Researcher: The target is a bacterial DUF4276 family protein.

Target sequence: MITLVFLLEEPSAQDALEGILPRILPPEVHTEYLVFEGKQDLEKRMTRKLRAWLRPNSLFVVLRDQDSGDCKVIKAGLIERCRDAEREALVRIACRELEAWFVGELEAVGEAFDQPNIGKQAQKAKFRTPDNLGSPVKELRRFIPTYQKRDGARKIGHYLDPSRNRSRSFQVFVEGVQRLVQGAVK

Starting minibinder: SFFTDEFYKQLPKIIQENEEKYLEMYEKIRNAKGLTEEDKENLESFKEAGERLFGEEVLKKVR

The predicted pose of the binder on its target:
């Protein structure tokens, strides 16, 4: 049995992935989540968590938001922390913040909240490049004033489809995870 | 420190020797004197890893 272990900076990332992963991974792949208390906590404690990991046949994925940082610098730092734990991991960065993945697929947002008119907004120019948005959460709240990050991630994650999603960072994440699992199954 | 390279080299043996090896390693450090704050954090990570592998009730067997 292969276990895919996700190191995540916040609970809403787990909420999203619980909806996404069953639809893109073989059903026999087991998933585990190591959830941290923000990016600073992730970077401070991930090596320790990775070193202590006991379950055999485990593959590791680190997912962190870019926020205002340099993607290459962030990725290199996370790879170094995995090396310090003597663990190889797939490292992926969500552009700006995770919610860019949701705004990249307003069709899915509309489906999740039973407000299909939201999906009609996907054709607007700014939503065709969601990874460039300054505040994806603010955009979601324009459509859903009561939007909460965990509730939203939990609802929207079930509808996300890489084939229609406009976020390149989402597409790269899915491709990386699928390739990682394919390499291990062989 | 109690969480040395030698400690971590023993982790694969836990798979072979079952939860008895895990409990032996955990109990030895938990009962030790002179744990640093770093040791306590490493022990918490080791506790969590064992609970994920053997179940949340595994440490109820520790006296």
């Amino acid at each position: 049995m292969i276990t895919l272990v996700f190191l995540l900076e916040e609970p809403s990332a787990q909420d999203a992935l619980e909806g996404i992963l069953p639809r893109i991974l073989p059903p026999e792949v087991h998933t585990e989540y190591l959830v941290f208390e923000g990016k600073q906590d992730l970077e401070k404690r991930m090596t320790r968590k990775l070193r202590a990991w006991l379950r055999p046949n485990s593959l590791f994925v680190v997912l962190r938001d870019q926020d205002s940082g340099d993607c290459k610098v962030i990725k290199a730092g996370l790879i170094e922390r995995c090396r310090d734990a003597e663990r190889e991991a797939l490292v992926r960065i969500a552009c700006r913040e995770l919610e860019a993945w949701f705004v990249g697929e307003l069709e899915a947002v509309g489906e999740a909240f039973d407000q299909p008119n939201i999906g009609k907004q996907a054709q607007k120019a700014k939503f065709r490049t969601p990874d460039n948005l300054g505040s994806p959460v603010k955009e979601l709240r324009r459509f859903i004033p009561t939007y909460q990050k965990r509730d939203g991630a939990r609802k929207i994650g079930h509808y996300l489809d890489p084939s229609r999603n406009r976020s390149r960072s989402f597409q790269v994440f899915v491709e990386g995870v699928q390739r990682l699992v394919q390499g291990a199954v062989k | 420190s109690f969480f040395t390279d030698e400690f971590y080299k023993q982790l694969p043996k836990i798979i072979q020797e079952n939860e008895e090896k895990y409990l032996e390693m955990y109990e030895k450090i938990r009962n030790a004197k002179g744990l640093t704050e770093e040791d306590k954090e490493n022990l918490e990570s080791f506790k969590e890893a064992g609970e994920r592998l053997f179940g949340e009730e595994v440490l109820k067997k520790v006296r």

All structures and binding effects here are computed estimates, presumably reasonable but not measured.

What does Leu53→Tyr do in the binder's third helix?

Modeller: Predicted binding is essentially unchanged. Leucine rests against the target's Leu54 and Arg55, and tyrosine also reaches Pro56 in the same loop. Binder Phe46 loses touch with target Leu54, however, which may cancel the gain. The starting design remains the template, the basis for further replacements.

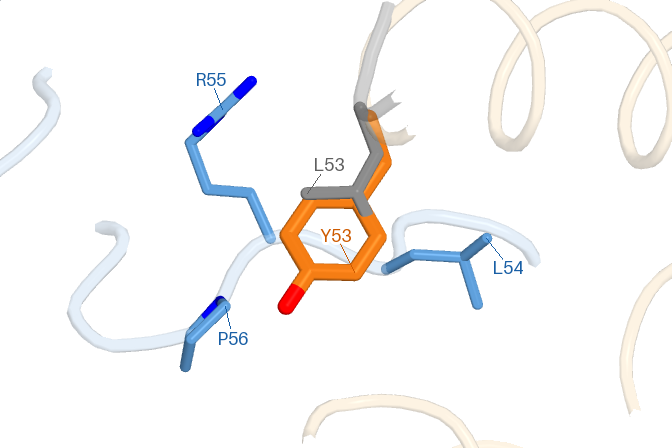
Leu53→Tyr beside target Leu54, Arg55 and Pro56, with the old side chain gray, the new one orange and target residues blue. The close-ups each come from a single predicted structure, whose polar contacts are dashed; only those that persist from model to model count as bonds in the text.

Researcher: What about Asp5→Asn with Pro12→Arg, in the first helix?

Modeller: Computed binding goes up. Asp5 forms a salt bridge with target Arg51, whereas Asn5 hydrogen-bonds to the target's Arg51, Glu86 and Asp84 backbone and touches Ala85. A neutral amide plausibly suits this patch of mixed charges. Pro12 has no lasting contact, but Arg12 hydrogen-bonds to the target's Arg51 backbone and lies against Leu54, despite the positive Arg87 nearby.

Binder Lys9 also gains a salt bridge with target Glu86, while binder Leu11, Ile14 and Ile15 lose loop contacts. Neither replacement can be credited alone, and both enter the template.

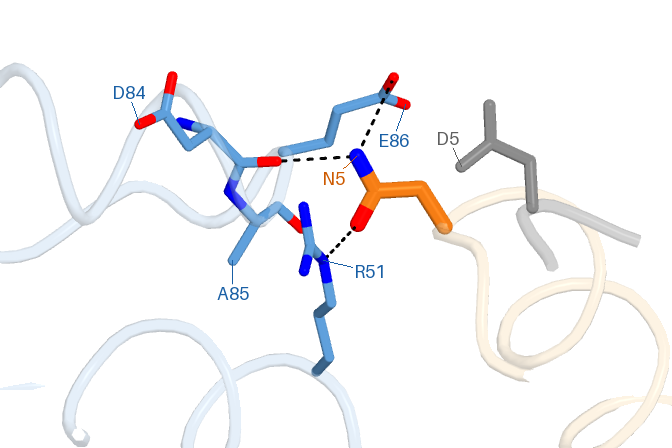
Asp5→Asn near target Arg51, Asp84, Ala85 and Glu86, with the old binder laid onto the new pose.

Researcher: And Phe46→Ile with Ala49→Leu?

Modeller: Predicted binding is much weaker. Both original residues meet target Leu54 from the third helix. The candidate cannot be placed reliably, so its contacts are unknown, but leucine may crowd a space that fits alanine, or the aromatic ring may be missed.

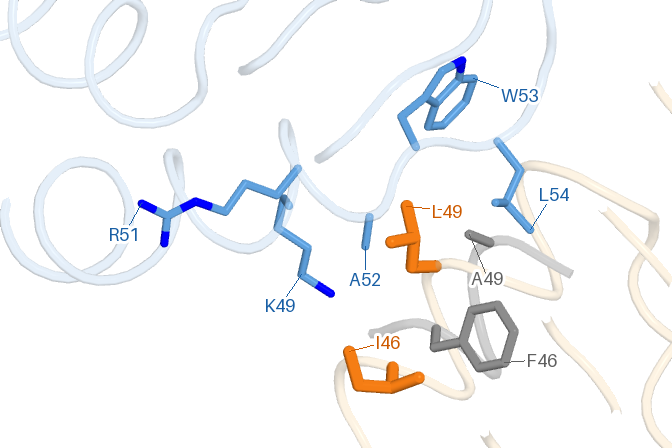
Phe46→Ile and Ala49→Leu overlaid on the template's pose, near target Ala52, Trp53 and Leu54.

Researcher: How does Leu53→Pro fare?

Modeller: The predicted effect is strongly negative. The template's leucine touches target Arg55, and with proline no dependable binding arrangement emerges. Since tyrosine is tolerated here in the starting design, the likely problem is the backbone: proline lacks the amide hydrogen that helps hold a helix together.

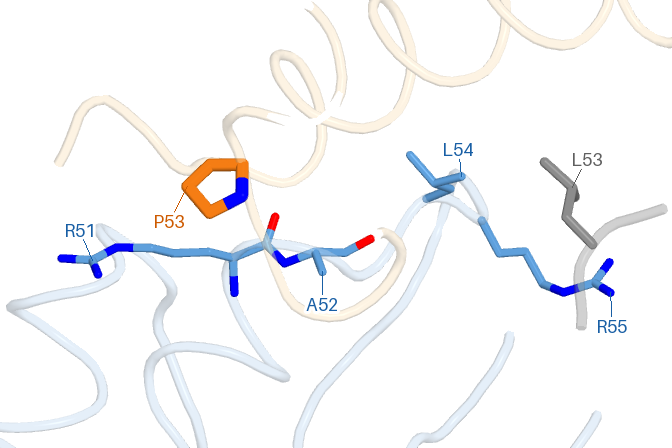
Leu53→Pro overlaid on the template's pose, near target Leu54 and Arg55.

Researcher: What happens with Phe3→Tyr and Lys9→Glu?

Modeller: Computed binding drops sharply. Phe3, in a loop, only grazes target Arg51, while Lys9 in the first helix pairs with target Glu86. The candidate's placement is uncertain. Turning that attraction into repulsion is a plausible cause, though the tyrosine may contribute.

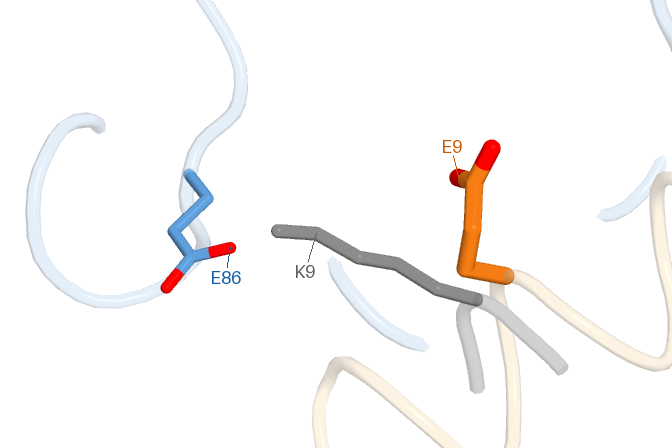
Lys9→Glu beside target Glu86.

Researcher: And Tyr8→Arg together with Lys9→Leu?

Modeller: This candidate's predicted binding is far weaker. Tyr8 lies against the target's helical Arg51 and Ala52. The new contacts are unresolved, but arginine would bring a positive charge toward Arg51, and leucine cannot keep the salt bridge to target Glu86. Either could matter.

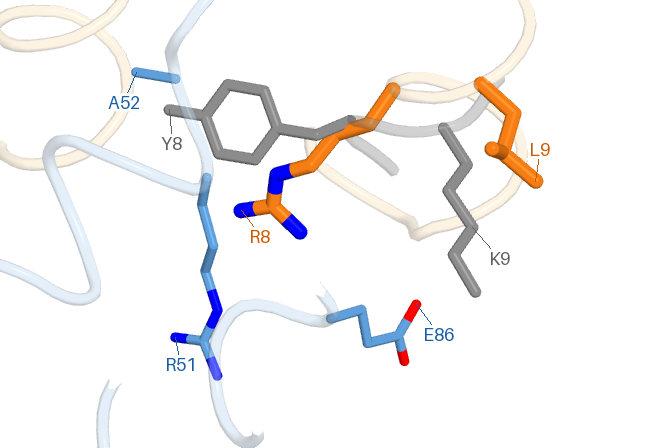
Tyr8→Arg and Lys9→Leu with target Arg51, Ala52 and Glu86.

Researcher: In the third helix, what do Glu41→Lys and Ser45→Thr do?

Modeller: They have a large negative predicted effect. Glu41 forms a salt bridge with target Arg48, which lysine hardly reaches. Threonine keeps serine's contact with Arg48, adds a hydrogen bond to it and touches target Lys49 and Ala52. Binder Glu17 loses contact with target Pro56. The charge reversal beside a positive patch may outweigh the added contacts.

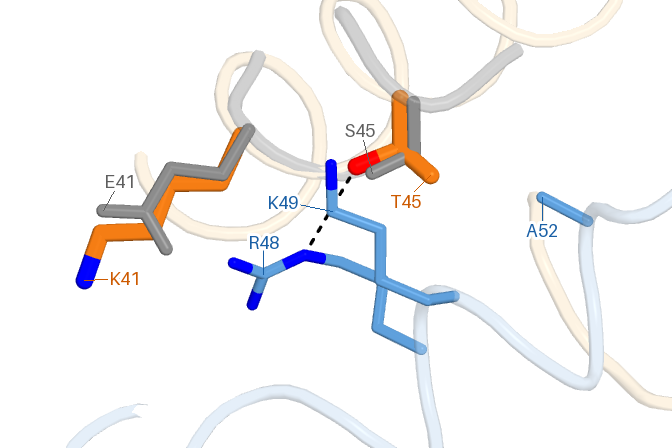
Glu41→Lys and Ser45→Thr with target Arg48, Lys49 and Ala52.

Researcher: How about Arg52→Asn with Leu53→Phe?

Modeller: Computed binding goes down a long way. Arg52 makes a salt bridge to Glu32 and a hydrogen bond to the Tyr33 backbone, both on a target strand. Asparagine keeps the contacts with target Trp53 and Arg55, but offers the strand only a hydrogen bond to Glu32. Phenylalanine extends leucine's contact with target Arg55 to Leu54 and Pro56, and other contacts shift. The looser hold on the strand may be responsible, but it is not isolated.

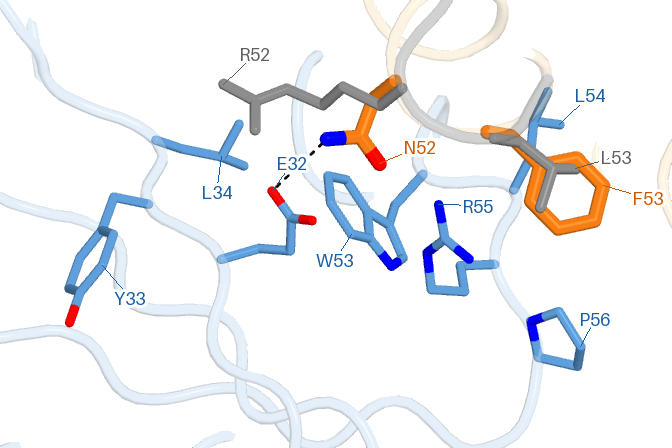
Arg52→Asn and Leu53→Phe with target Glu32 to Leu34 and Trp53 to Pro56.

Researcher: What does Ala49→Trp do alone?

Modeller: It makes predicted binding much weaker. Alanine sits against target Leu54, and the tryptophan candidate has no trustworthy placement. There is probably too little room for its large ring.

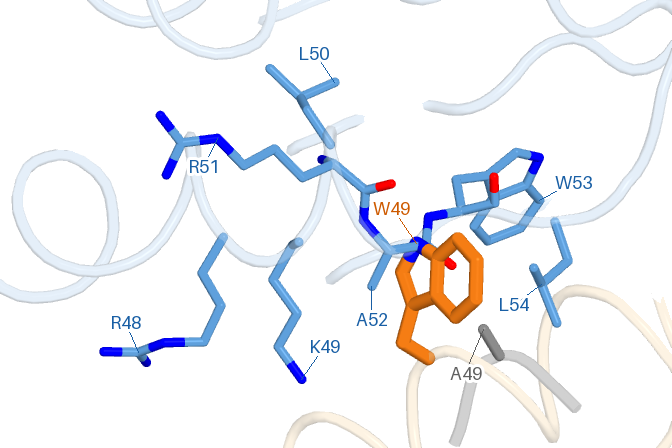
Ala49→Trp overlaid on the template's pose, with target Arg48 through Leu54.

Researcher: And Arg12→Trp with Glu17→Trp?

Modeller: The predicted effect is heavily negative. In the template, Arg12 meets the target's Arg51 backbone and Leu54, while Glu17, in a binder loop, touches target Pro56. Where the tryptophans would sit is unclear, so contacts cannot show which is responsible.

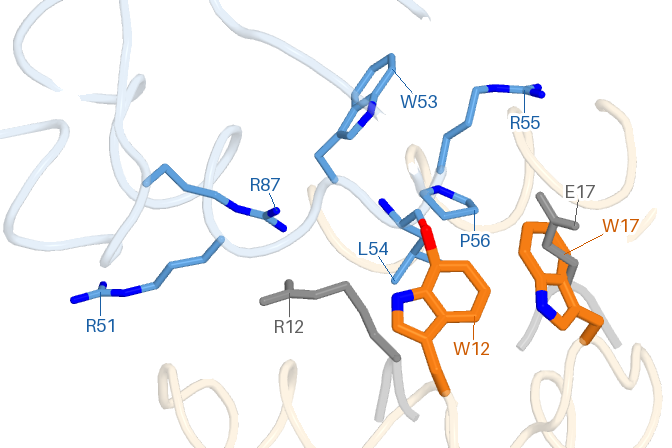
Arg12→Trp and Glu17→Trp near target Arg51, Leu54, Pro56 and Arg87.

Researcher: What about Glu48→Tyr with Ala49→Trp?

Modeller: Computed binding falls steeply, and no reliable complex emerges. Tyrosine cannot reproduce Glu48's salt bridge with target Lys49. However, Ala49→Trp beside target Leu54 is already very unfavorable alone, so the tyrosine's own effect is unknown.

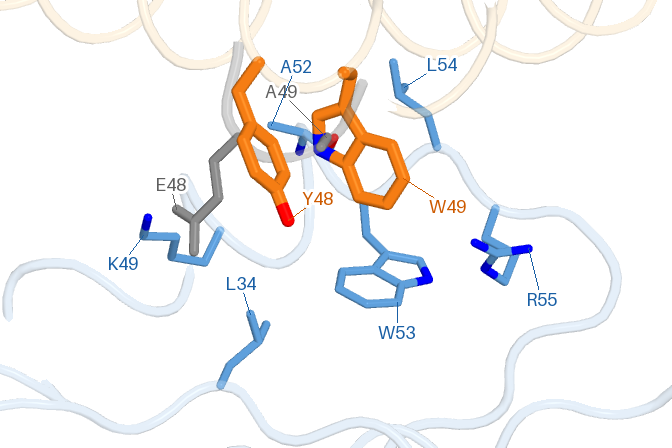
Glu48→Tyr and Ala49→Trp near target Lys49, Ala52, Trp53 and Leu54.

Researcher: How does Ser45→Asp fare?

Modeller: Predicted binding is much stronger. Serine simply rests against target Arg48, whereas aspartate forms salt bridges with both Arg48 and Lys49. Matching these positive neighbors on the target helix with a carboxylate apparently outweighs the loss of binder Asn42's hydrogen bond to Arg48. Asp45 joins the template.

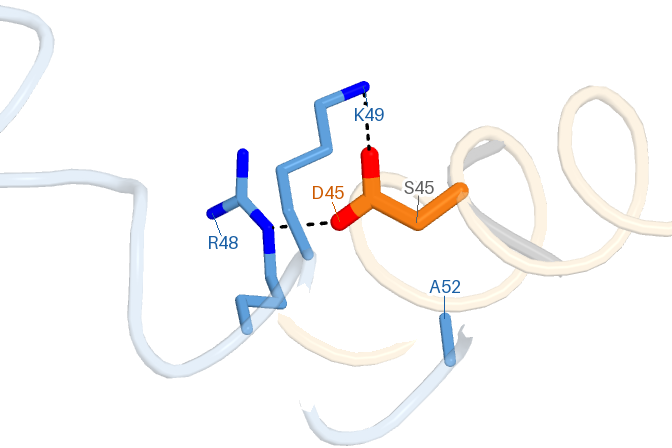
Ser45→Asp with target Arg48, Lys49 and Ala52.

Researcher: And Tyr8→Trp with Glu41→Leu?

Modeller: The predicted effect is positive. Tryptophan covers target Arg51 and Ala52 as tyrosine does, with a broader ring. Leucine trades glutamate's salt bridge with target Arg48 for packing against it, perhaps affordable because binder Asp45 now pairs with that charge. Their separate contributions are unknown, and this candidate becomes the template.

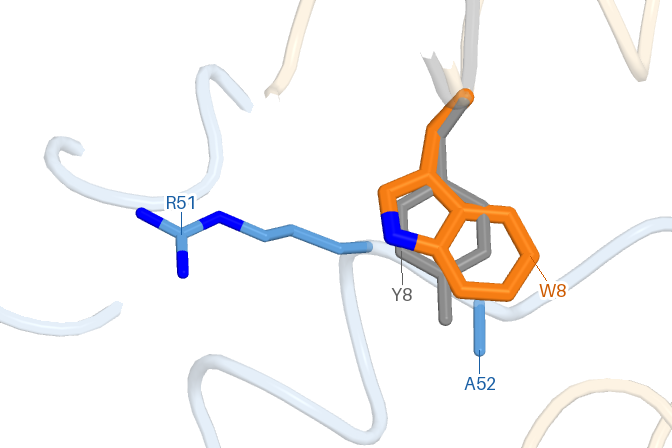
Tyr8→Trp beside target Arg51 and Ala52.

Researcher: What happens with Trp8→Tyr and Arg12→Tyr?

Modeller: Computed binding goes down greatly. Tyr8 keeps the contacts with target Arg51 and Ala52 and adds Leu54. Tyr12 retains arginine's backbone hydrogen bond and packing, and hydrogen-bonds to target Arg87 instead of presenting a like charge. These seemingly favorable contacts do not explain the drop.

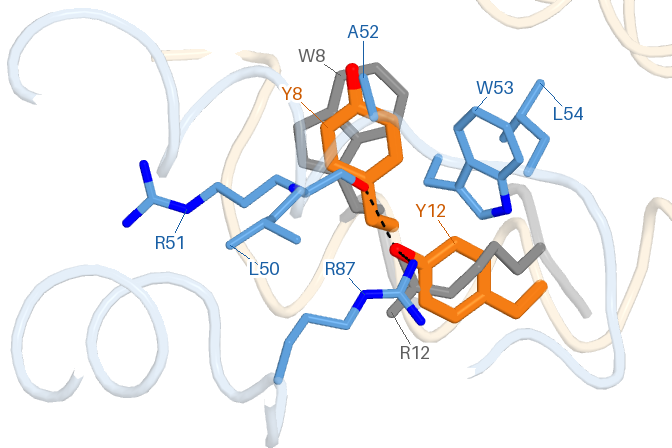
Trp8→Tyr and Arg12→Tyr near target Arg51, Ala52, Leu54 and Arg87.

Researcher: And Arg12→Trp by itself?

Modeller: Predicted binding is far weaker, and the binder's position becomes uncertain. Arginine's slender, flexible chain may reach the target's Arg51 backbone and Leu54 in a way that rigid rings imitate poorly. That would also fit the tyrosine candidate, although it carries another replacement.

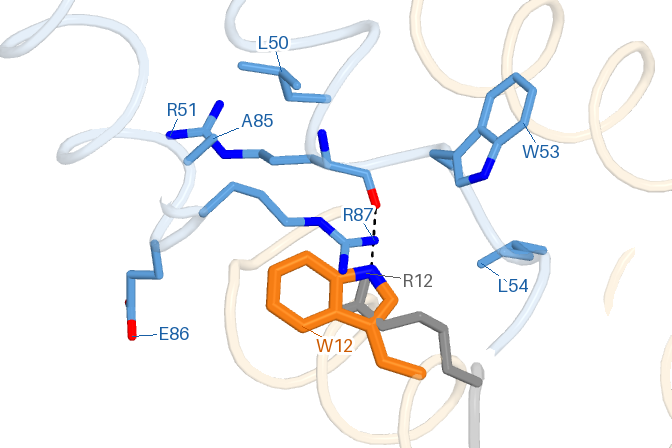
Arg12→Trp near target Arg51, Leu54 and Arg87.

Researcher: Which design comes out best overall?

Modeller: The one carrying Asp5→Asn, Tyr8→Trp, Pro12→Arg, Glu41→Leu and Ser45→Asp. Its predicted binding is far stronger than the starting design's, and its interface is confidently modelled.

Final sequence: SFFTNEFWKQLRKIIQENEEKYLEMYEKIRNAKGLTEEDKLNLEDFKEAGERLFGEEVLKKVR

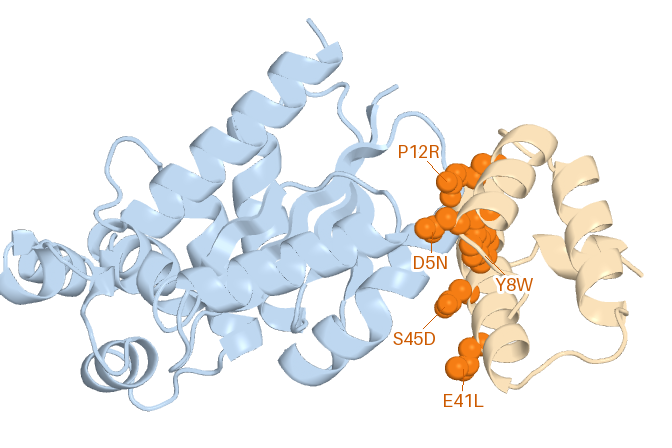
The final complex, with the target pale blue, the binder pale orange and side chains that differ from the start as orange spheres.

Researcher: What does this target want from a binder?

Modeller: On the binder's third helix, the predictions most clearly favor aspartate at 45, facing target Arg48 and Lys49. The best design also keeps Glu48 paired with target Lys49 and Arg52 with target Glu32, and accepts leucine at 41. Around target Leu54, it presents hydrophobic side chains at 46 and 53 and a small alanine at 49.

On the first helix, the favored combination is a neutral amide at 5, tryptophan at 8 over target Arg51 and Ala52, lysine at 9 for target Glu86, and arginine at 12.

The predictions argue against tryptophan at 12 or 49 and proline at 53. Less certainly, since the evidence comes from paired replacements, they discourage positive charge at 8 or 41 and removing it from 9 or 52.